The binder covers a largely hydrophobic surface on an ImmA/IrrE family metallo-endopeptidase from Hyphomicrobiales, running from the N-terminal loop across an adjoining helix to a patch of aromatic and aliphatic side chains. All structures and outcomes here are computer predictions, not measurements.

Target: MVKFIPSEAIDKIALAHRRALGFRDDQMIDGMTLITKLKKRYPEFNYLRVQNGSLKDADAQWDDRKKLITITEATFAGINRENPRSLFAVVHEVGHALLGHKGILNRGPSSLVAASFSANLKRMEHQANSYAASFLMPDTQLLRTMTVEQIIKVYNVSREAARIRWSQFR

Starting minibinder, 66 residues: QRLLSDEDLTDEELLRFFFDLFFGGPDSPLGFADFAVFAALFDPSDPDFFQFARRYVREYREYAAQ

Predicted complex (target, then binder):
């Protein structure tokens, strides 16, 4: 079941979590530093690197039963190069973890279950995307005064992500 | 149910809603316990808390009406 969480609450959750991990409001998130901080804060989390293609089209995955974050070798390499897409993919999975999104639901459900399953998957993905944007570009007074170019420079996010975030405060 | 009505909730009712949300309702936004995240959502000492809480309930009502 996907919980009702409005976008303003996701902003507060993401900002609180960012601060609890020890990141400043104006700090670029380094993906390796994030993983290190997650390991310290949540000792029950597990981490695995896998061959490219092992997650089909996905860059990363959260398994709630195993408390496992899996990333591809390409995603791991991208994190080391400060690639914005690779960082977003990891934070998106952290969003699934924090928001309690359950289940690897890929085992061929019936057509009726598939329709309900698809709507729930879309809602979970939307929430995880909202979490990732809010974590990387926190809703603070500082951010609300920034231009798109300043958001890109300070937070090392894609132009598309920065423009979308910037538009949410206008 | 008063939560699903168009009526404004009192401040006490909002506090009860958020207390239930955080402490055991099936609609809890937390996937695992993290006190710092909980404290950010439930802070009635924040001067903006009750305005935020009213917006949350409004959006919840819109979602529930679907």
């Amino acid at each position: 079941m996907v919980k009702f969480i409005p976008s303003e609450a996701i902003d507060k959750i993401a900002l609180a979590h960012r601060r609890a991990l020890g990141f400043r409001d104006d700090q670029m998130i380094d993906g390796m530093t994030l993983i290190t901080k997650l390991k310290k804060r949540y000792p029950e989390f597990n981490y695995l690197r896998v061959q490219n293609g092992s997650l089909k089209d996905a860059d990363a995955q959260w398994d709630d039963r195993k408390k496992l974050i899996t990333i591809t070798e390409a995603t791991f390499a991208g994190i080391n190069r400060e690639n914005p897409r690779s960082l977003f993919a990891v934070v998106h999975e952290v969003g699934h973890a924090l928001l309690g999104h359950k289940g690897i639901l890929n085992r061929g459900p019936s057509s009726l279950v598939a329709a309900s399953f698809s709507a729930n998957l879309k809602r979970m993905e939307h929430q995880a995307n909202s979490y990732a944007a809010s974590f990387l570009m926190p809703d603070t007074q500082l951010l609300r005064t920034m231009t798109v170019e300043q958001i890109i420079k300070v937070y090392n996010v894609s132009r598309e992500a920065a423009r979308i975030r910037w538009s949410q405060f206008r | 149910q008063r939560l699903l009505s168009d009526e404004d909730l009192t401040d006490e009712e909002l506090l009860r809603f958020f207390f239930d949300l955080f402490f055991g309702g099936p609609d809890s936004p937390l996937g695992f316990a993290d006190f710092a995240v909980f404290a950010a959502l439930f802070d009635p000492s924040d001067p903006d808390f009750f305005q935020f809480a009213r917006r949350y309930v409004r959006e919840y009502r819109e979602y529930a009406a679907q």

Initially, the binder's third helix lay against target Phe4, Glu8 and Ala9, its second helix against Ile13, and the loop preceding that helix against Tyr42 and Leu98. Each mutant was compared with its parent, the best design up to then. Changed residues always belong to the binder, and their contact partners to the target.

## Mutant 1

E7D and L30A altered loop residues, of which only Leu30 grazed the target, at Leu98. V37L replaced a second-helix valine resting on Ile13 and His17. Computed binding went up, and this became the parent. In a shifted pose, Leu37 reached target Lys3, Ile13 and Leu99, while binder Ser28 and Asp34 gained polar contacts with Lys3. No single change could be credited.

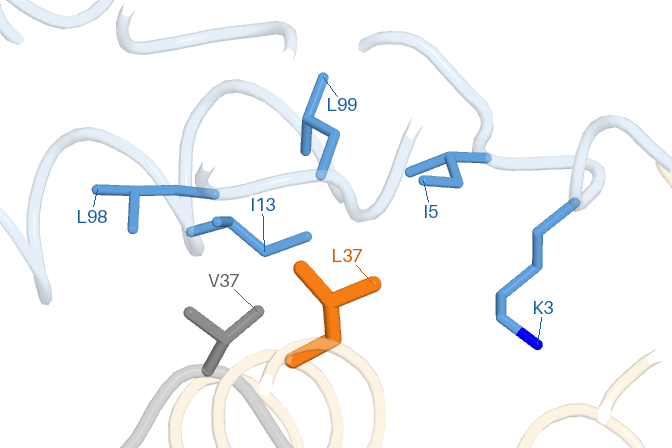
V37L near target Lys3, Ile13 and Leu99, with the old binder laid onto the new pose (old side chain gray, new orange, target blue). The close-ups each come from a single predicted structure, whose polar contacts are dashed; the text goes by what most predictions agree on, which may be fewer bonds.

## Mutant 2

L41F and F52Q changed neighbours over target Ala9 and Lys12, while E59T changed a third-helix residue touching Phe4 and Pro6. Computed binding fell sharply, leaving no reliable pose. Crowding at 41 or lost aromatic packing at 52 could have been responsible.

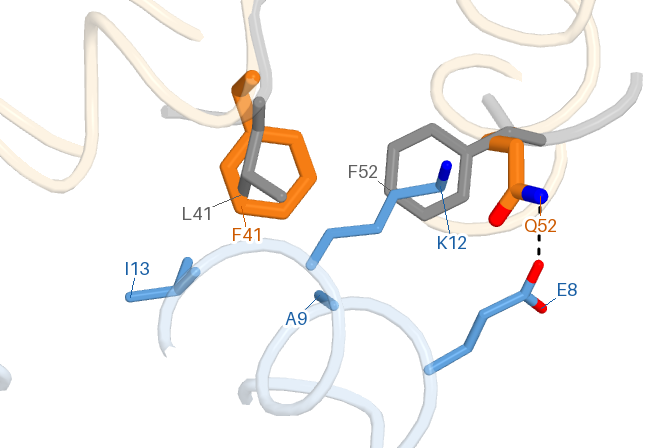
L41F and F52Q beside target Glu8, Ala9, Lys12 and Ile13.

## Mutant 3

L21I altered a first-helix residue whose backbone hydrogen-bonded to target Lys3. L37V shortened the side chain on Lys3, Ile13 and Leu99, and Y63M replaced a ring on Phe4. The combination was expected to hurt. Binder positions 21, 28 and 37 all loosened their hold on Lys3, and Tyr56 left Phe4, suggesting poorer engagement of the target's N-terminal loop.

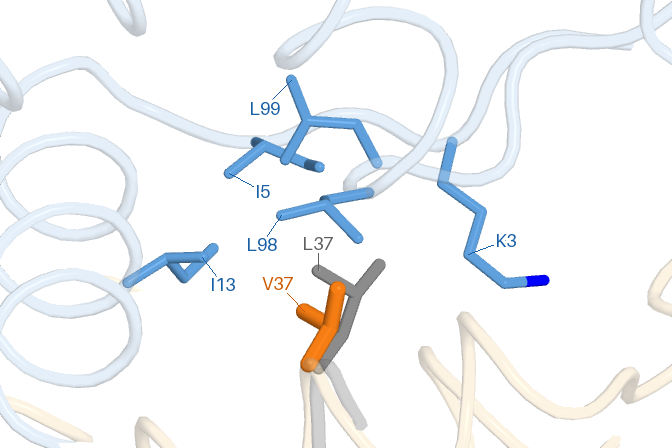
L37V among target Lys3, Ile13 and Leu99.

## Mutant 4

F22Y modified a first-helix ring on target Lys3, and E59I a contact with Phe4 and Pro6. Y56Q removed a tyrosine that hydrogen-bonded to the Phe4 backbone and packed against Phe4, Pro6 and Ala9. Computed binding dropped steeply, with no dependable pose. Losing that well-connected tyrosine was a plausible cause.

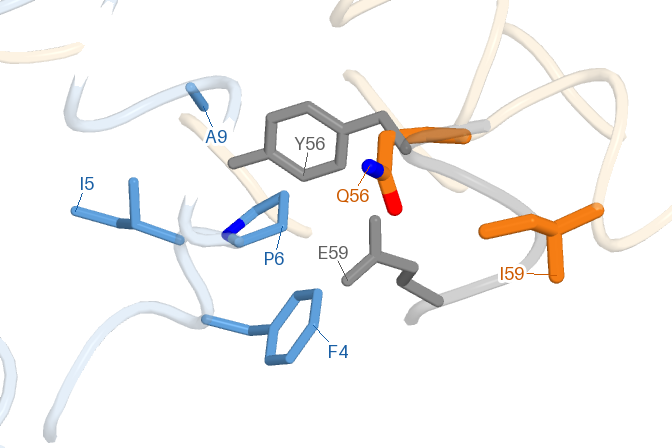
Y56Q and E59I laid onto the parent's pose, near target Phe4, Pro6 and Ala9.

## Mutant 5

Y63F removed the hydroxyl from the third-helix ring on target Phe4. Computed binding held about level, and the parent stayed. Phe63 kept Phe4 and added Arg123, while binder Ser28 lost its bond to Lys3. The hydroxyl apparently mattered little in this pose.

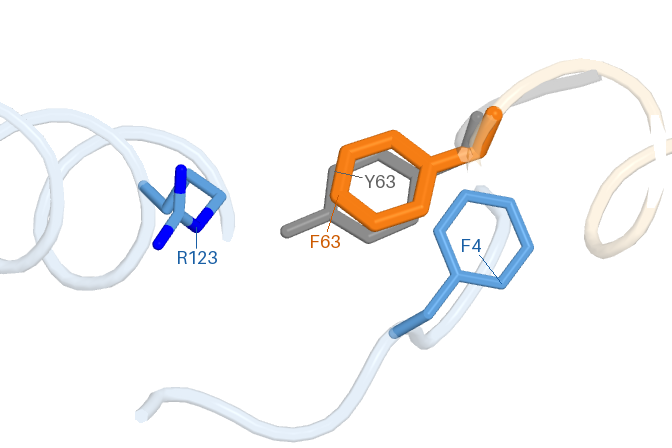
Y63F beside target Phe4 and Arg123.

## Mutant 6

F22L and S28G changed residues that respectively packed against and hydrogen-bonded to target Lys3. E59G removed the side chain on Phe4 and Pro6. The set was expected to help and was carried forward. The pose moved, and binder Asp34 traded Lys3 for a salt bridge to Arg41 and a hydrogen bond to Tyr42. Leu22 bonded to Lys3 through its backbone, while the new glycines contributed little contact. Trimming these side chains may have let the binder settle better.

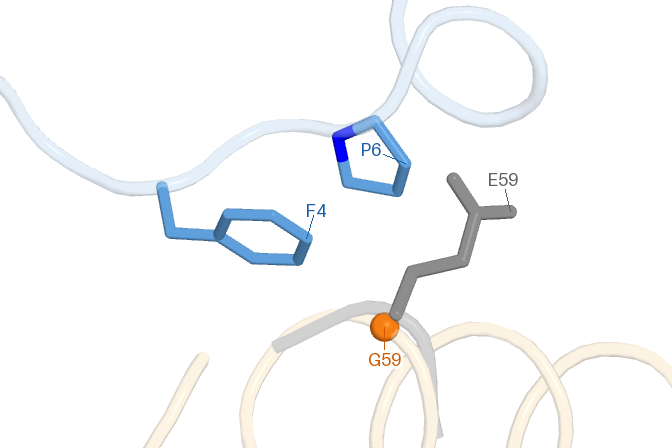
E59G beside target Phe4 and Pro6.

## Mutant 7

L37V alone shortened the leucine now sitting on target Ile13, Ala16, His17 and Leu98. Computed binding rose, making this the parent. Valine kept all those partners, binder Phe38 gained Leu98, and Leu41 regained Ala9, although several Lys3 contacts disappeared. In this pose, the smaller side chain probably seated the second helix more snugly.

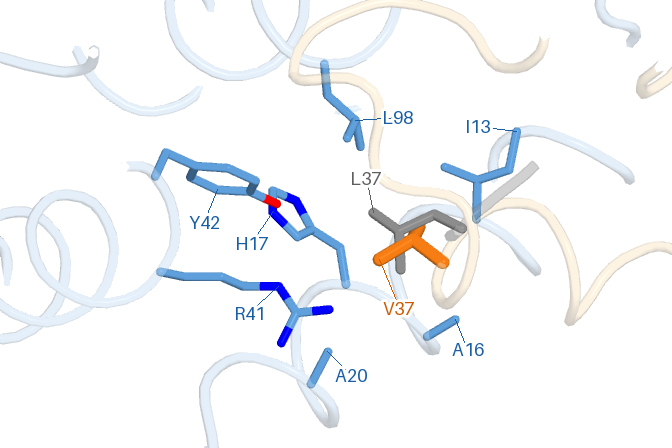
L37V among target Ile13, Ala16, His17 and Leu98.

## Mutant 8

P26L altered a loop residue without steady contacts, and V37L lengthened the valine again. Y63F changed a tyrosine that by now touched target Met1, Phe4 and Arg123 and hydrogen-bonded to the Val2 backbone. Computed binding went down. Leu37 lost Ile13 and Leu98, consistent with the preceding mutant, while Phe63 lost Met1 and the hydrogen bond.

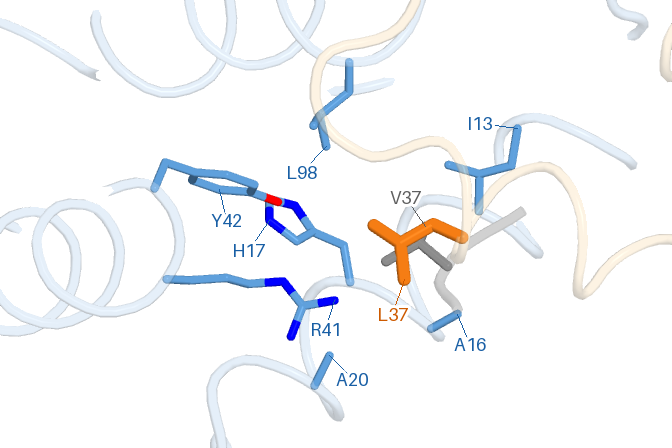
V37L near target Ile13, Ala16, His17 and Leu98.

## Mutant 9

F38M replaced a second-helix ring on target Ile13 and Leu98, L41W enlarged the residue on Ala9, Lys12 and Ile13, and Y63V removed the ring at the target's N-terminus. These were expected to hurt badly, and no credible pose emerged. As in mutant 2, an aromatic at 41 may have been too bulky, though other contacts were disturbed too.

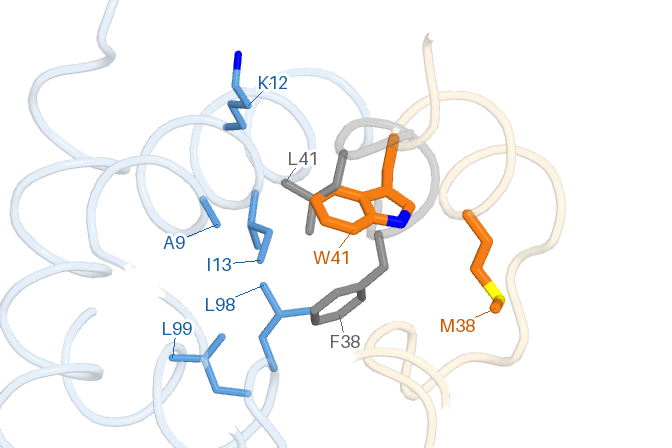
L41W and F38M laid onto the parent's pose, near target Ala9, Lys12, Ile13 and Leu98.

## Mutant 10

L21M changed a residue brushing target Lys3, and R55G removed a salt bridge to Glu8. F32Y added a hydroxyl to the loop ring nestled against Tyr42, Phe45, Trp62, Ala97 and Leu98. The result was a large fall in computed binding, without a trustworthy pose. A buried hydroxyl, the missing charge pair or glycine weakening the third helix could each explain it.

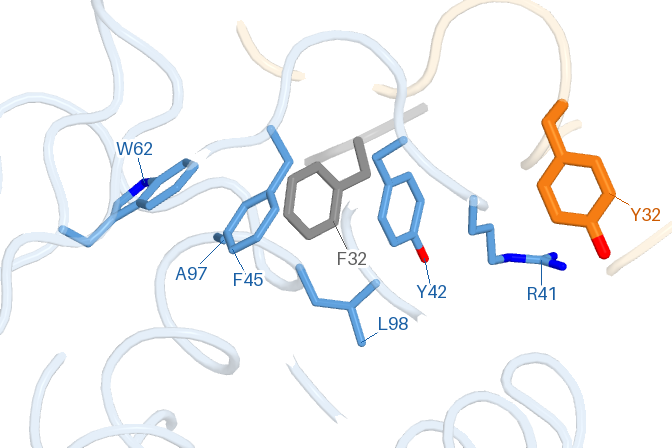
F32Y laid onto the parent's pose, among target Tyr42, Phe45, Trp62 and Leu98.

## Mutant 11

D34V alone replaced the loop aspartate paired with target Arg41 and Tyr42. Computed binding plunged, and the model found no convincing pose. Valine can form neither the salt bridge nor the side-chain hydrogen bond, so these probably anchored the loop.

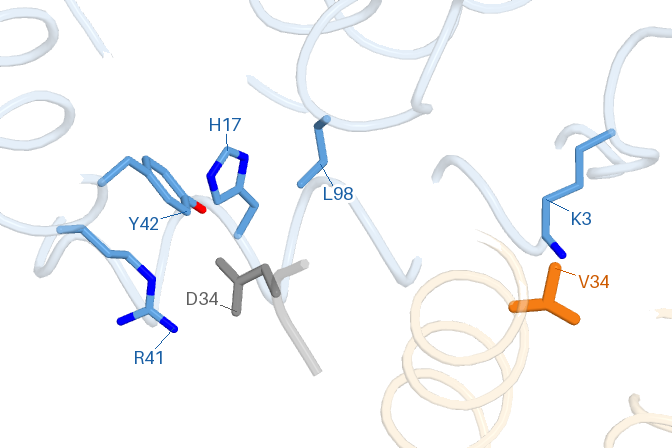
D34V laid onto the parent's pose, near target Arg41 and Tyr42.

## Mutant 12

F32Y changed the ring in the target's aromatic patch, D34L the partner of Arg41, and Y63I the ring on Phe4. Again computed binding went far down, with no reliable pose. Given mutant 11, losing the aspartate might have been enough.

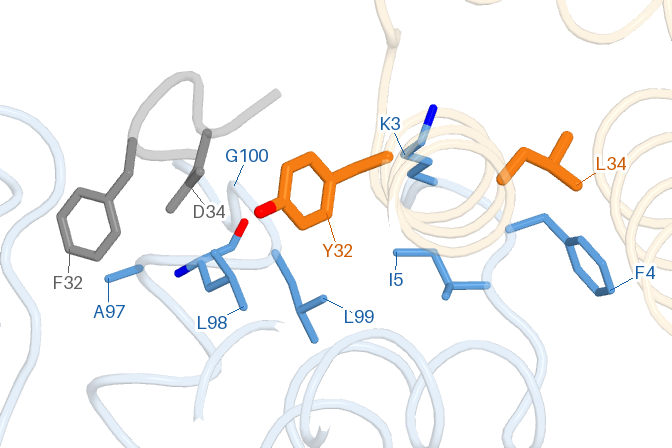
F32Y and D34L laid onto the parent's pose, near target Ala97, Leu98 and Leu99.

## Mutant 13

A30N changed a loop residue now on target Leu99, D34E lengthened the acid bound to Arg41 and Tyr42, and V37I enlarged the valine on Ile13, Ala16, His17 and Leu98. Together they were expected to hurt. Glu34 instead paired with Lys102, close to the like-charged Asp64, while Asn30 left Leu99 and Ile37 lost Ala16. The acid's length seemed to matter as well as its charge.

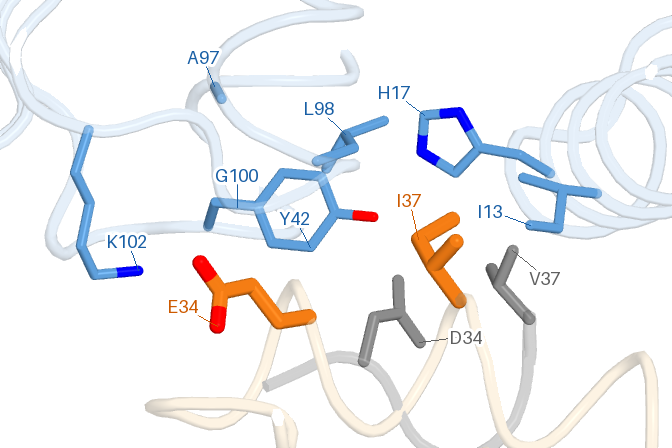
V37I and D34E near target Ile13, His17, Tyr42 and Lys102.

## Mutant 14

D34I and R55I removed the salt bridges to target Arg41 and Glu8, and V37A trimmed the contact around Ile13. Computed binding suffered heavily, and no pose was dependable. This fitted the other hydrophobic replacements at 34, leaving the separate costs at 37 and 55 unknown.

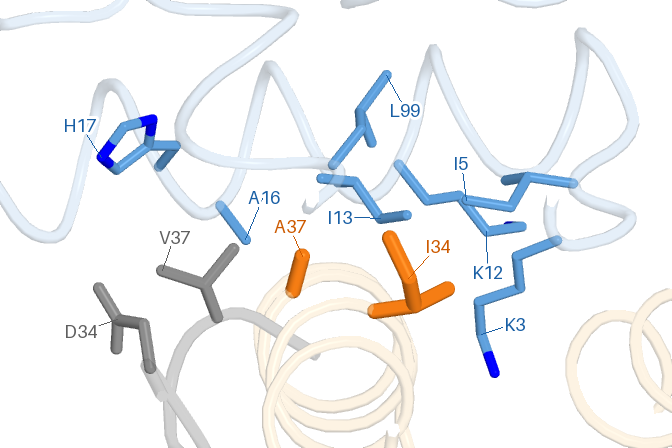
D34I and V37A laid onto the parent's pose, near target Ile13, Ala16 and His17.

## Mutant 15

G31P replaced the loop glycine that shared a backbone hydrogen bond with target Leu98. This single change was expected to hurt greatly. Pro31 touched Ala97 in a shifted pose, and binder Asp34 lost Arg41 and Tyr42. Proline lacks an amide hydrogen and restricts the backbone, which likely displaced the loop.

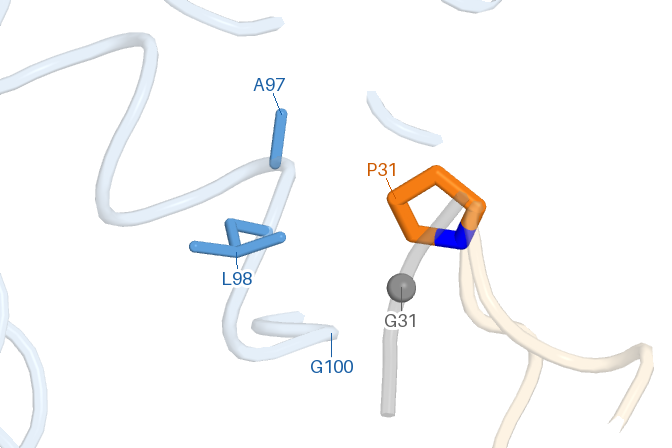
G31P beside target Ala97, Leu98 and Gly100.

## Mutant 16

A36D and G59F changed helical residues just grazing target Arg41 and Phe4, respectively, and Y63F removed the hydroxyl bonded to Val2. Computed binding declined steeply. The binder moved, neither new phenylalanine held a steady contact, and Asp36 made no salt bridge. Bulk at 59 may have pushed the third helix away.

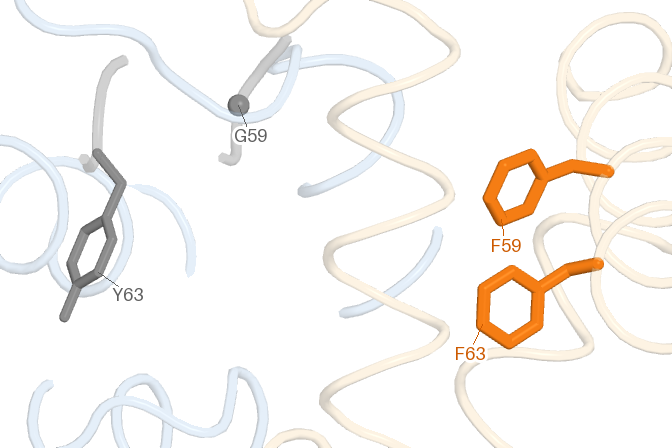
Y63F and G59F, with the old binder laid onto the new pose and no target residue close enough to draw.

## Mutant 17

G25A added a methyl to a loop position with no steady target contact. Computed binding went down. Ala25 also made none, and binder Phe32 gained Leu99, so the contacts did not explain the result. The loop may have needed glycine's backbone freedom.

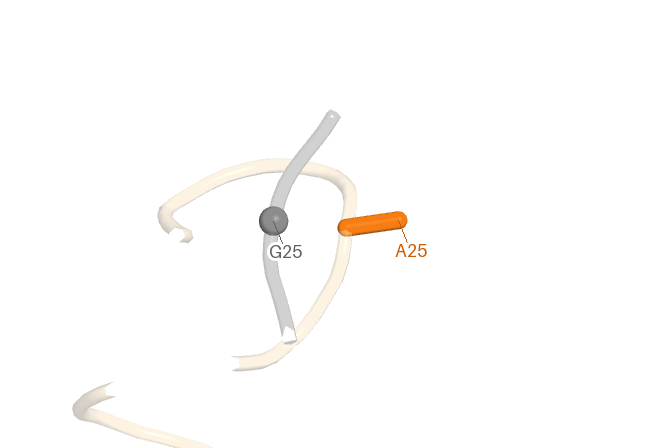
G25A, with no target residue close enough to draw.

## Mutant 18

F38K, F52Q and Y56D put polar groups in place of rings covering target Ile13 and Leu98, Glu8 through Lys12, and Phe4 through Ala9, respectively. A large loss of computed binding followed, with no credible pose. Stripping away so much hydrophobic packing was the likely reason.

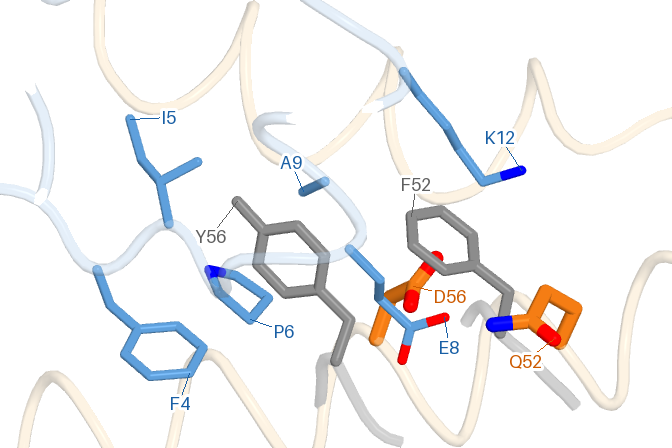
Y56D and F52Q laid onto the parent's pose, near target Phe4, Pro6, Glu8 and Lys12.

## Mutant 19

L3R altered a loop residue without steady contacts, G31A the glycine bonded to target Leu98, and G59R the glycine skimming Phe4. They were expected to hurt severely. Ala31 lost the backbone bond and touched Trp62 and Lys67 instead. Arg59 packed against Phe4, while binder Tyr63 lost Met1 and Val2. Either glycine site may have lacked room for a side chain.

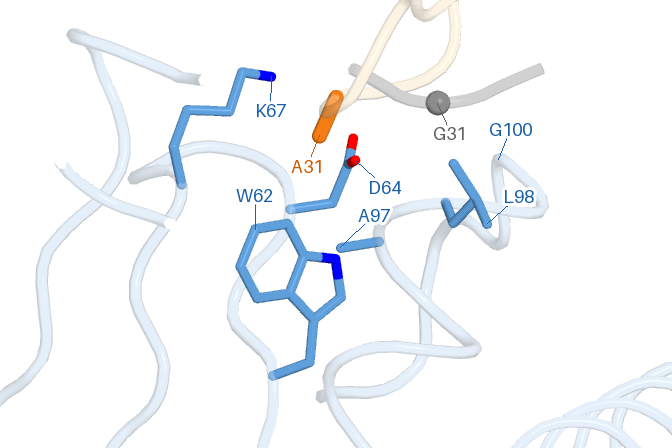
G31A near target Trp62, Lys67 and Leu98.

## The best design

Mutant 7 was best overall, with a confidently modelled interface and computed binding far above the start. It carried E7D, F22L, S28G, L30A and E59G, with position 37 back to valine.

Final sequence: QRLLSDDDLTDEELLRFFFDLLFGGPDGPAGFADFAVFAALFDPSDPDFFQFARRYVRGYREYAAQ

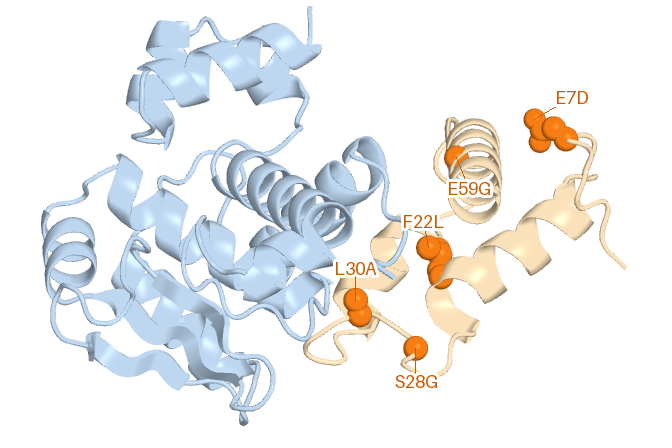
The final complex, with the target pale blue, the binder pale orange and side chains differing from the start as orange spheres.

## What the target wants

The predictions favor a binder loop with Gly31 against the target's Leu98 backbone, Phe32 in the patch around Tyr42, Phe45 and Trp62, and Asp34 paired with Arg41 and Tyr42. Single changes argued against proline at 31, valine at 34 and alanine at 25. In the final pose, they also favored compact valine over leucine at 37.

The remaining preferences rest on modelled contacts and combined changes, so they are less certain. Binder Phe38, Leu41 and Phe52 supply hydrophobic cover around target Ala9 and Ile13, and Arg55 complements Glu8. Tyr56, Tyr60 and Tyr63 surround target Phe4, with Tyr56 and Tyr63 also hydrogen-bonding to the target's backbone. The predictions favor keeping these rings and avoiding aromatics at 41, large side chains at 59, a hydroxyl on the ring at 32, and any replacement of Gly31 or Asp34.